# Antibody Fv mutations against glycine cleavage system H protein

The target is glycine cleavage system H protein from *Chlorobium phaeobacteroides*.

Target sequence (residues cited without a prefix): MNFPDDLRYTSDHEWVKVLDDGKVRVGITDFAQSELGDIVFVETKPVGTVLKQQDIFGTVEAVKTVADLFAPVTGKINAVNDALDAAEIVNSSPYDEGWMIEIIVDDPEQVNALMTVQEYKKTVGE

Starting Fv (heavy chain H:, light chain L:, each numbered sequentially): VH: QVQLVQSGAEVKKPGASVKVSCKAFGYDLHKPKMHWVRQAPGQGLEWVGWINPGSGITNYAQKFQGRVTMTRDTSISTAYMELSRLRSDDTAVYYCARAEPMTHSAAIWGQGTMVTVSS VL: DIQMTQSPSSVSASVGDRVTIACRASESIDRHLNWYQQRPGKAPQLLIYAARRLQSGVPSRFSGSGSGTDFTLTINSLQPEDFATYYCQQYYSNPLTFGGGTKLEIK

Backbone model:
Amino acid sequence: MNFPDDLRYTSDHEWVKVLDDGKVRVGITDFAQSELGDIVFVETKPVGTVLKQQDIFGTVEAVKTVADLFAPVTGKINAVNDALDAAEIVNSSPYDEGWMIEIIVDDPEQVNALMTVQEYKKTVGE
Amino acid sequence: QVQLVQSGAEVKKPGASVKVSCKAFGYDLHKPKMHWVRQAPGQGLEWVGWINPGSGITNYAQKFQGRVTMTRDTSISTAYMELSRLRSDDTAVYYCARAEPMTHSAAIWGQGTMVTVSS
Amino acid sequence: DIQMTQSPSSVSASVGDRVTIACRASESIDRHLNWYQQRPGKAPQLLIYAARRLQSGVPSRFSGSGSGTDFTLTINSLQPEDFATYYCQQYYSNPLTFGGGTKLEIK
């Protein structure tokens, strides 16, 4: 199972990639997509939505179950990945093509407080 | 299967505080949020708030902000809800509830704790 | 806050009947809606999550539908154990809010 070293992670199985200009990208981990199985639908809140840390930003629907998606940091949704209409990209490419939202971050210290890859691996037993 | 067992009934006077415990049995890698929900006699369900047991982050309904504190002790798998400055309209059954893994839907409920506030 | 309005507040029905309970949100919640059943003196039990998905162990006579603001719980071929109070709940945004409940009674 793959866990990139350059990402930050949440206990809710989201990953966070730091971008330039106070922005981050958010998706679900390889662990989360494997636990869900075949993903058939992804829905997110729209661009412009203001999120507090751990607010729901969307839902992933799989054949066997549903997962809620939680904001890793406080901020505003800047972009939503239009490619998510083909929801299976979350299974095949969770860290690249399968990104979900981009957030303009209010408090950069929230990003720095997220889990490292080493901390996340302990959480999922890897 | 995860089970939730709550502390016993409490009788309190107005102005006092109450702390209700909720012990979880079973292990859950996803560590879903623990919700607290109350129900006054003969009334509907009312959400009090949630705590994320992994991070300790909380969210409280506005009417309880400043009077409620939710905490957890991960070493004994126990969540707590403390409500202060009790008044008679706080008389209710208080439930803890948590979701199935990876959902926000409260599939597992404690048995409830009756808190009676009377002078 | 998102207000959840249930109708009817009570309904009388017989075993074998089909019962429909409505829930309306004051603003769109997409499919972020739960349905709970509460028997007298018991904790609530989850029936439906994500508006339409049956929780494990829930009989197929229960179904949920809707998206946006208007949602329905349907019970086909009512059984004696189905006489209870039913609550909808949105989880789209904090604070999470419940409907006022629908009490289903034996006719």

All structures and binding outcomes here are predictions from a modelled interface, not measurements.

## 1. L:D30Y

L:D30 in CDR-L1 lies against target E43, pairing two negative charges. Tyrosine here is predicted to leave binding about the same, so the starting Fv remains the template, the best design so far.

L:Y30 removes the like-charge pair and contacts F41 and E43. Hydrogen bonds from H:H30 to H13 and H:K33 to Q54 disappear, possibly cancelling the local benefit.

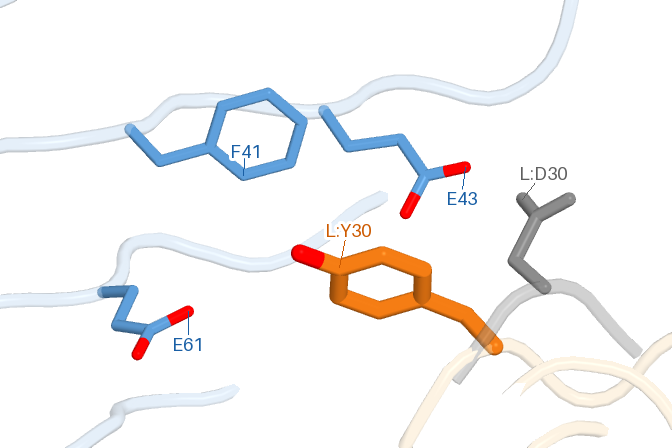
L:D30Y near F41, E43 and E61, with the old side chain gray, the new one orange and target residues blue. Dashes in these pictures mark polar contacts in a single prediction; the text goes by what most predictions agree on, which may be fewer bonds.

## 2. H:H104N

H:H104 in CDR-H3 touches I56, D68 and F70 and shares a backbone hydrogen bond with D68. With asparagine in its place, the binder is expected to track the template closely.

H:N104 keeps only the F70 contact, which suggests that the histidine's other interactions are dispensable. The mutation is not retained.

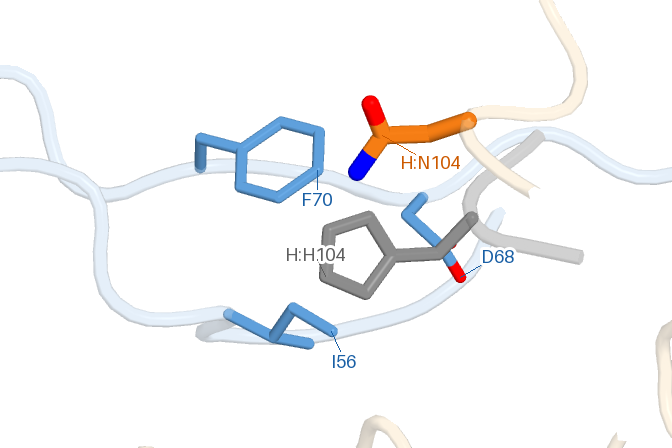
H:H104N beside I56, D68 and F70.

## 3. H:W50Y

H:W50 in CDR-H2 rests against the target loop residue Q54. The tyrosine variant is predicted to bind more weakly than the template.

No reliable pose emerges, so its contacts are unknown. The smaller ring may cover Q54 less effectively than the indole.

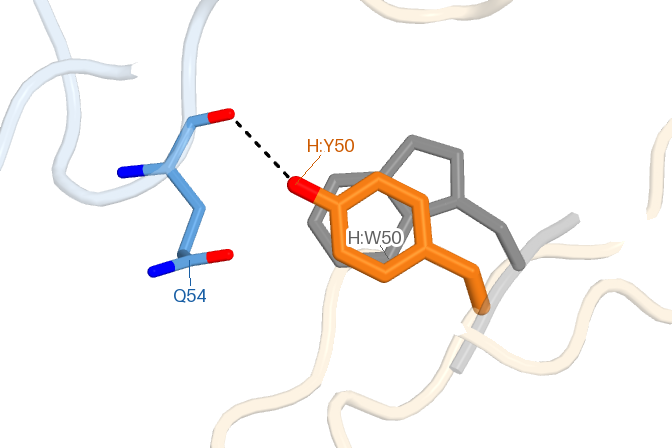
H:W50Y next to Q54.

## 4. L:D30K

This candidate reverses the charge of L:D30, the neighbor of E43. The computed result is essentially no change from the template, which keeps its aspartate.

L:K30 forms a salt bridge with E43 and a hydrogen bond to the T44 backbone, while heavy-chain hydrogen bonds to H13 and Q54 are lost. As with tyrosine, better local chemistry seems to be offset elsewhere.

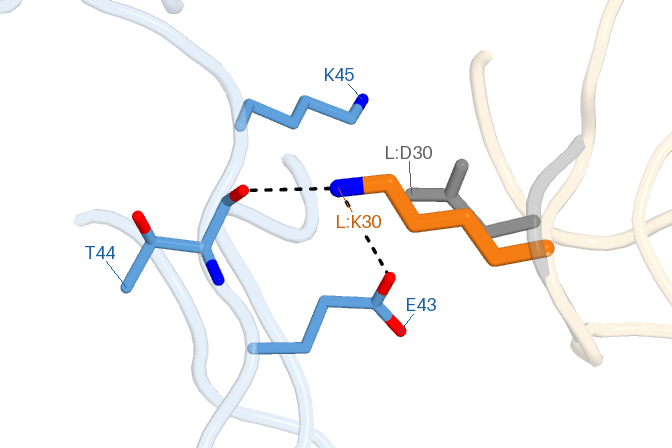
L:D30K with E43, T44 and K45.

## 5. H:I57F

H:I57 in CDR-H2 sits against Q53 and Q54. For phenylalanine at this position, the prediction is greatly reduced binding.

The complex cannot be modelled with confidence. One possibility is that a rigid aromatic ring does not fit where the branched isoleucine meets this loop.

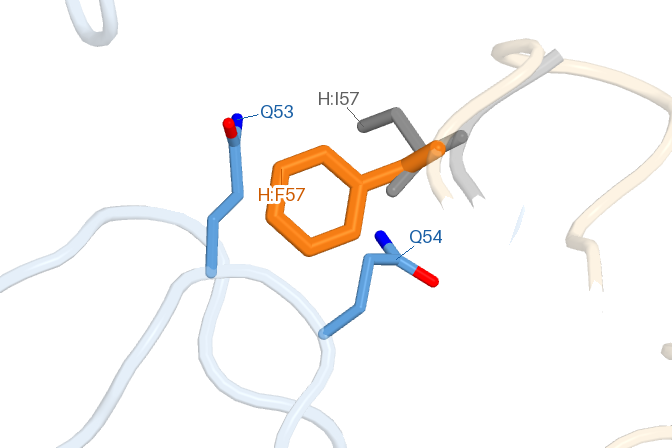
H:I57F beside Q53 and Q54.

## 6. L:R31M

L:R31 in CDR-L1 forms a salt bridge with E43. With methionine substituted, the binder is expected to fall far short of the template.

Its placement on the target is uncertain. Methionine is long but uncharged, so loss of the pairing with E43 is a plausible cause.

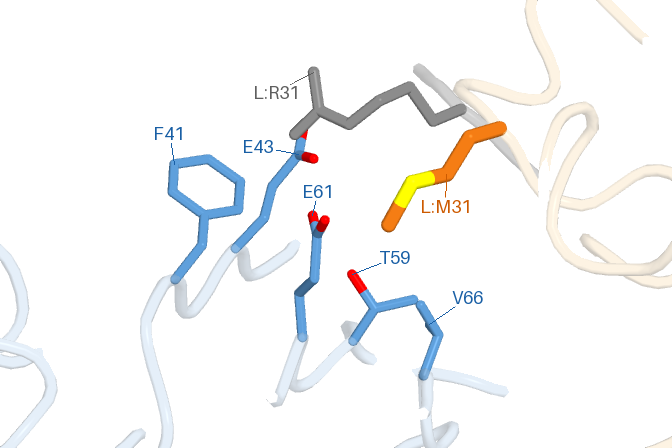
L:R31M among F41, E43, T59, E61 and V66.

## 7. H:K33R

H:K33 in CDR-H1 touches Q54 and hydrogen-bonds to it. The arginine variant is predicted to bind more strongly and becomes the template.

H:R33 keeps the Q54 hydrogen bond, adds a salt bridge with D12 and lies against F70, although H:H30 loses its bond to H13. The broad, flat guanidinium group probably lets one side chain serve both polar partners and the aromatic ring.

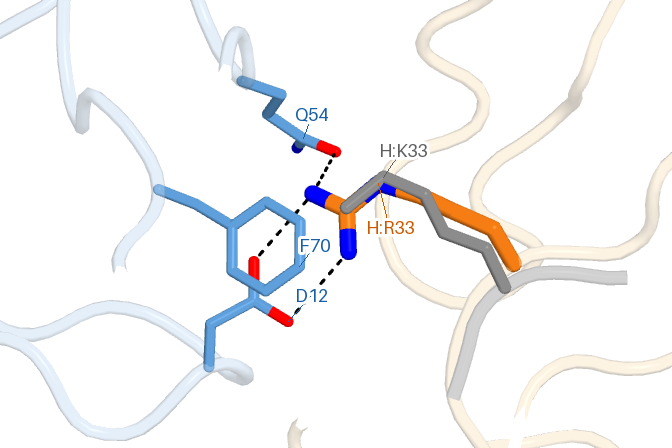
H:K33R with D12, Q54 and F70.

## 8. H:G54V

H:G54 in CDR-H2 makes no consistent contact with the target. Valine here registers as a computed improvement on the template and is carried forward with H:K33R.

H:V54 reaches S11, and the other contacts are unchanged. A compact side chain appears to fill unused space without disturbing its neighbors.

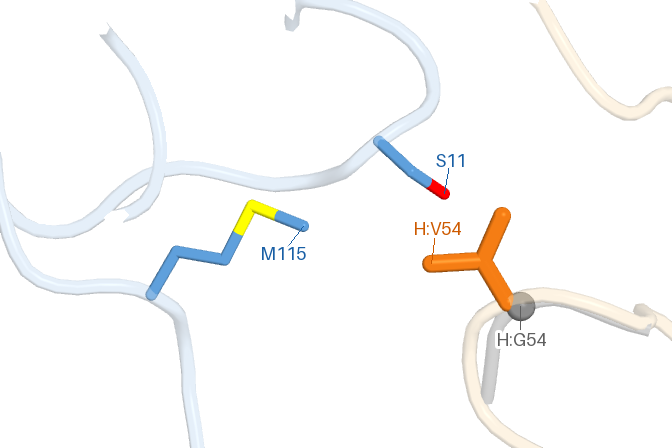
H:G54V near S11 and M115.

## 9. H:R33M

Methionine replaces H:R33, which engages D12, Q54 and F70. The predicted effect is a large loss of binding relative to the template.

H:M33 only rests on Q54, with no salt bridge, hydrogen bond or F70 contact. H:N52 and H:S55 also lose their hydrogen bonds to Q54. New contacts elsewhere with S11, M115 and V124 apparently cannot replace this network.

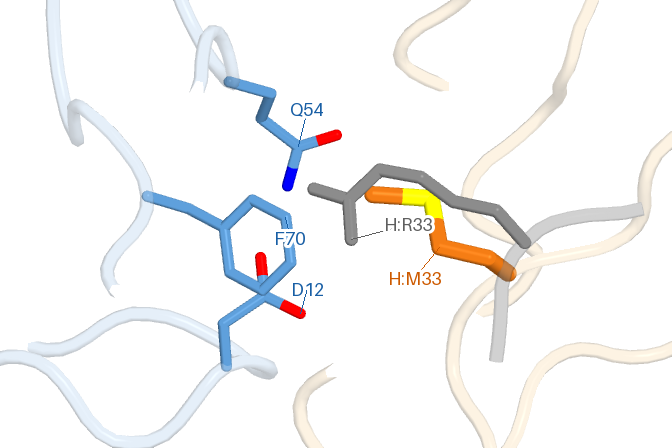
H:R33M beside D12, Q54 and F70.

## 10. H:H104W

In the current template, H:H104 contacts I56 and F70 and keeps its backbone hydrogen bond with D68. As long as tryptophan occupies this position, the binder is expected to underperform the template.

H:W104 lies against H13, L36 and A67 instead, and H:M102 loses its A67 contact and its backbone pairing with D68. The bulky indole seems to rearrange how CDR-H3 sits, giving up the F70 contact that both histidine and asparagine make.

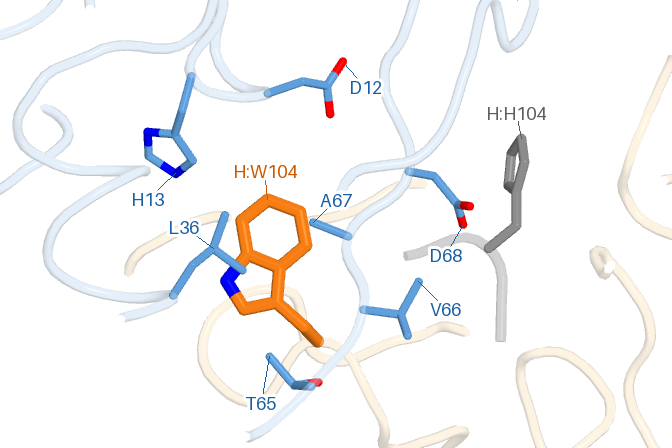
H:H104W, with the old binder laid onto the new pose, near H13, L36, A67 and D68.

## 11. H:R33K

This candidate keeps H:V54 and restores lysine in place of the arginine that spans D12, Q54 and F70. It is predicted to bind far more weakly than the template.

H:K33 still bonds to D12 and Q54 but misses F70, and light-chain contacts from L:R31 to E61 and L:R53 to T65 disappear. Positive charge alone thus seems insufficient, though the contacts do not fully explain the size of the drop.

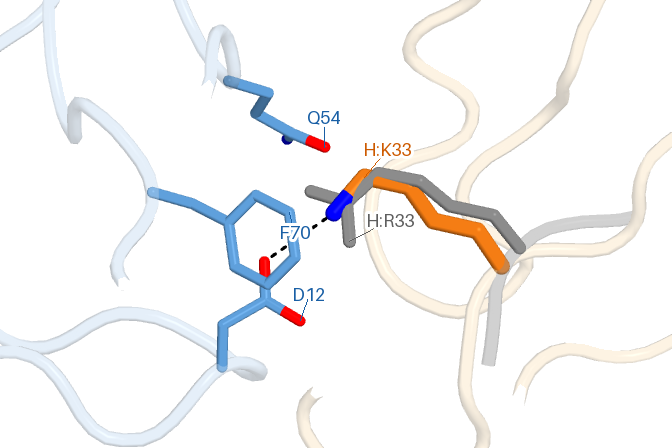
H:R33K with D12, Q54 and F70.

## 12. H:P101F

H:P101 in CDR-H3 has no stable partner on the target. Phenylalanine gives a slight computed improvement and joins the template.

H:F101 settles against H13 and the helical residues F31, E35 and L36. Hydrogen bonds also appear from H:N52 to S11 and from L:Y49 to T65. Covering this partly hydrophobic patch probably supplies the modest gain.

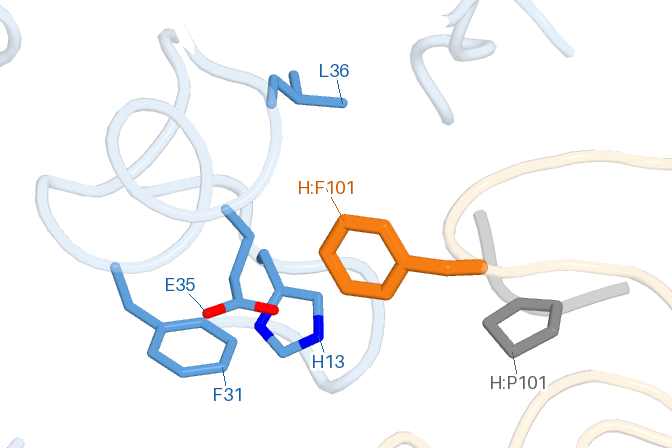
H:P101F among H13, F31, E35 and L36.

## 13. H:F101W

Tryptophan replaces H:F101, which covers H13, F31, E35 and L36. The prediction is no appreciable effect on binding, and phenylalanine stays.

H:W101 trades F31 for A67 and keeps the other partners, while contacts elsewhere are both gained and lost. The patch appears to accept either aromatic side chain without rewarding extra size.

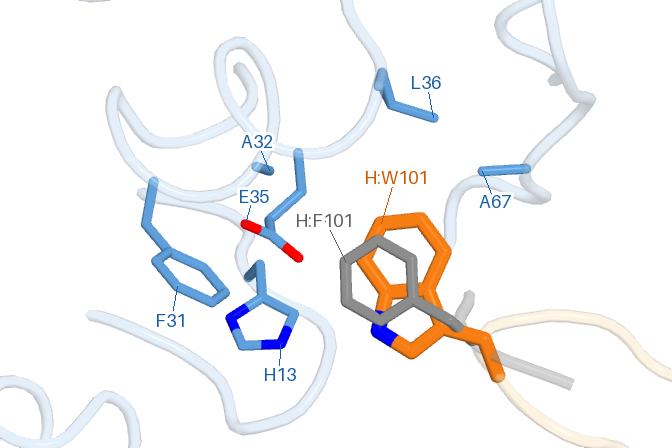
H:F101W with H13, F31, A32, E35, L36 and A67.

## 14. H:R33K

Lysine again replaces the arginine contacting D12, Q54 and F70, now with H:F101 present. With this mutation included, the binder is expected to trail the template, so arginine is kept.

H:K33 again bonds to D12 and Q54 without touching F70. H:N52 gains a hydrogen bond to D12, but H:S55 loses its bond to Q54. The recurring preference for arginine suggests that its shape and F70 contact matter alongside its charge.

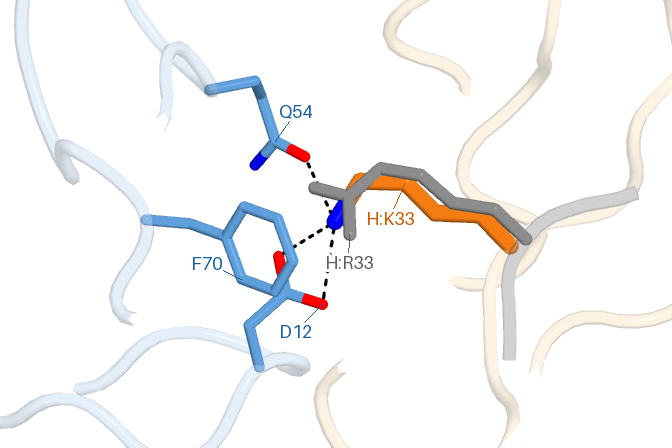
H:R33K near D12, Q54 and F70.

## Final design and target preferences

The best design is H:K33R + H:G54V + H:P101F. It is predicted to bind far better than the starting Fv, and its interface is modelled with confidence.

Final Fv: VH: QVQLVQSGAEVKKPGASVKVSCKAFGYDLHKPRMHWVRQAPGQGLEWVGWINPVSGITNYAQKFQGRVTMTRDTSISTAYMELSRLRSDDTAVYYCARAEFMTHSAAIWGQGTMVTVSS VL: DIQMTQSPSSVSASVGDRVTIACRASESIDRHLNWYQQRPGKAPQLLIYAARRLQSGVPSRFSGSGSGTDFTLTINSLQPEDFATYYCQQYYSNPLTFGGGTKLEIK

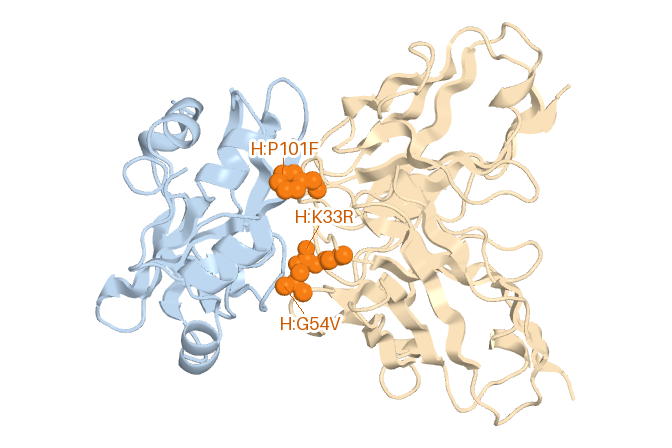
The whole final complex, with the target pale blue, the binder pale orange and side chains that differ from the start as orange spheres.

The predictions favor arginine at two positions: H:R33, linking D12, Q54 and F70, and L:R31, pairing with E43. They also favor keeping the large aromatic H:W50 and the branched aliphatic H:I57 against the Q53–Q54 loop. Further gains come where the starting residue makes no contact: a compact valine at H:54 against S11 and, more modestly, an aromatic ring at H:101 over H13 and the adjacent helix.

They disfavor methionine in place of either arginine, lysine at H:33, tyrosine at H:50, phenylalanine at H:57 and tryptophan at H:104, where histidine or asparagine suffices. L:30 accepts aspartate, tyrosine or lysine about equally, so removing an apparent charge clash need not improve predicted binding.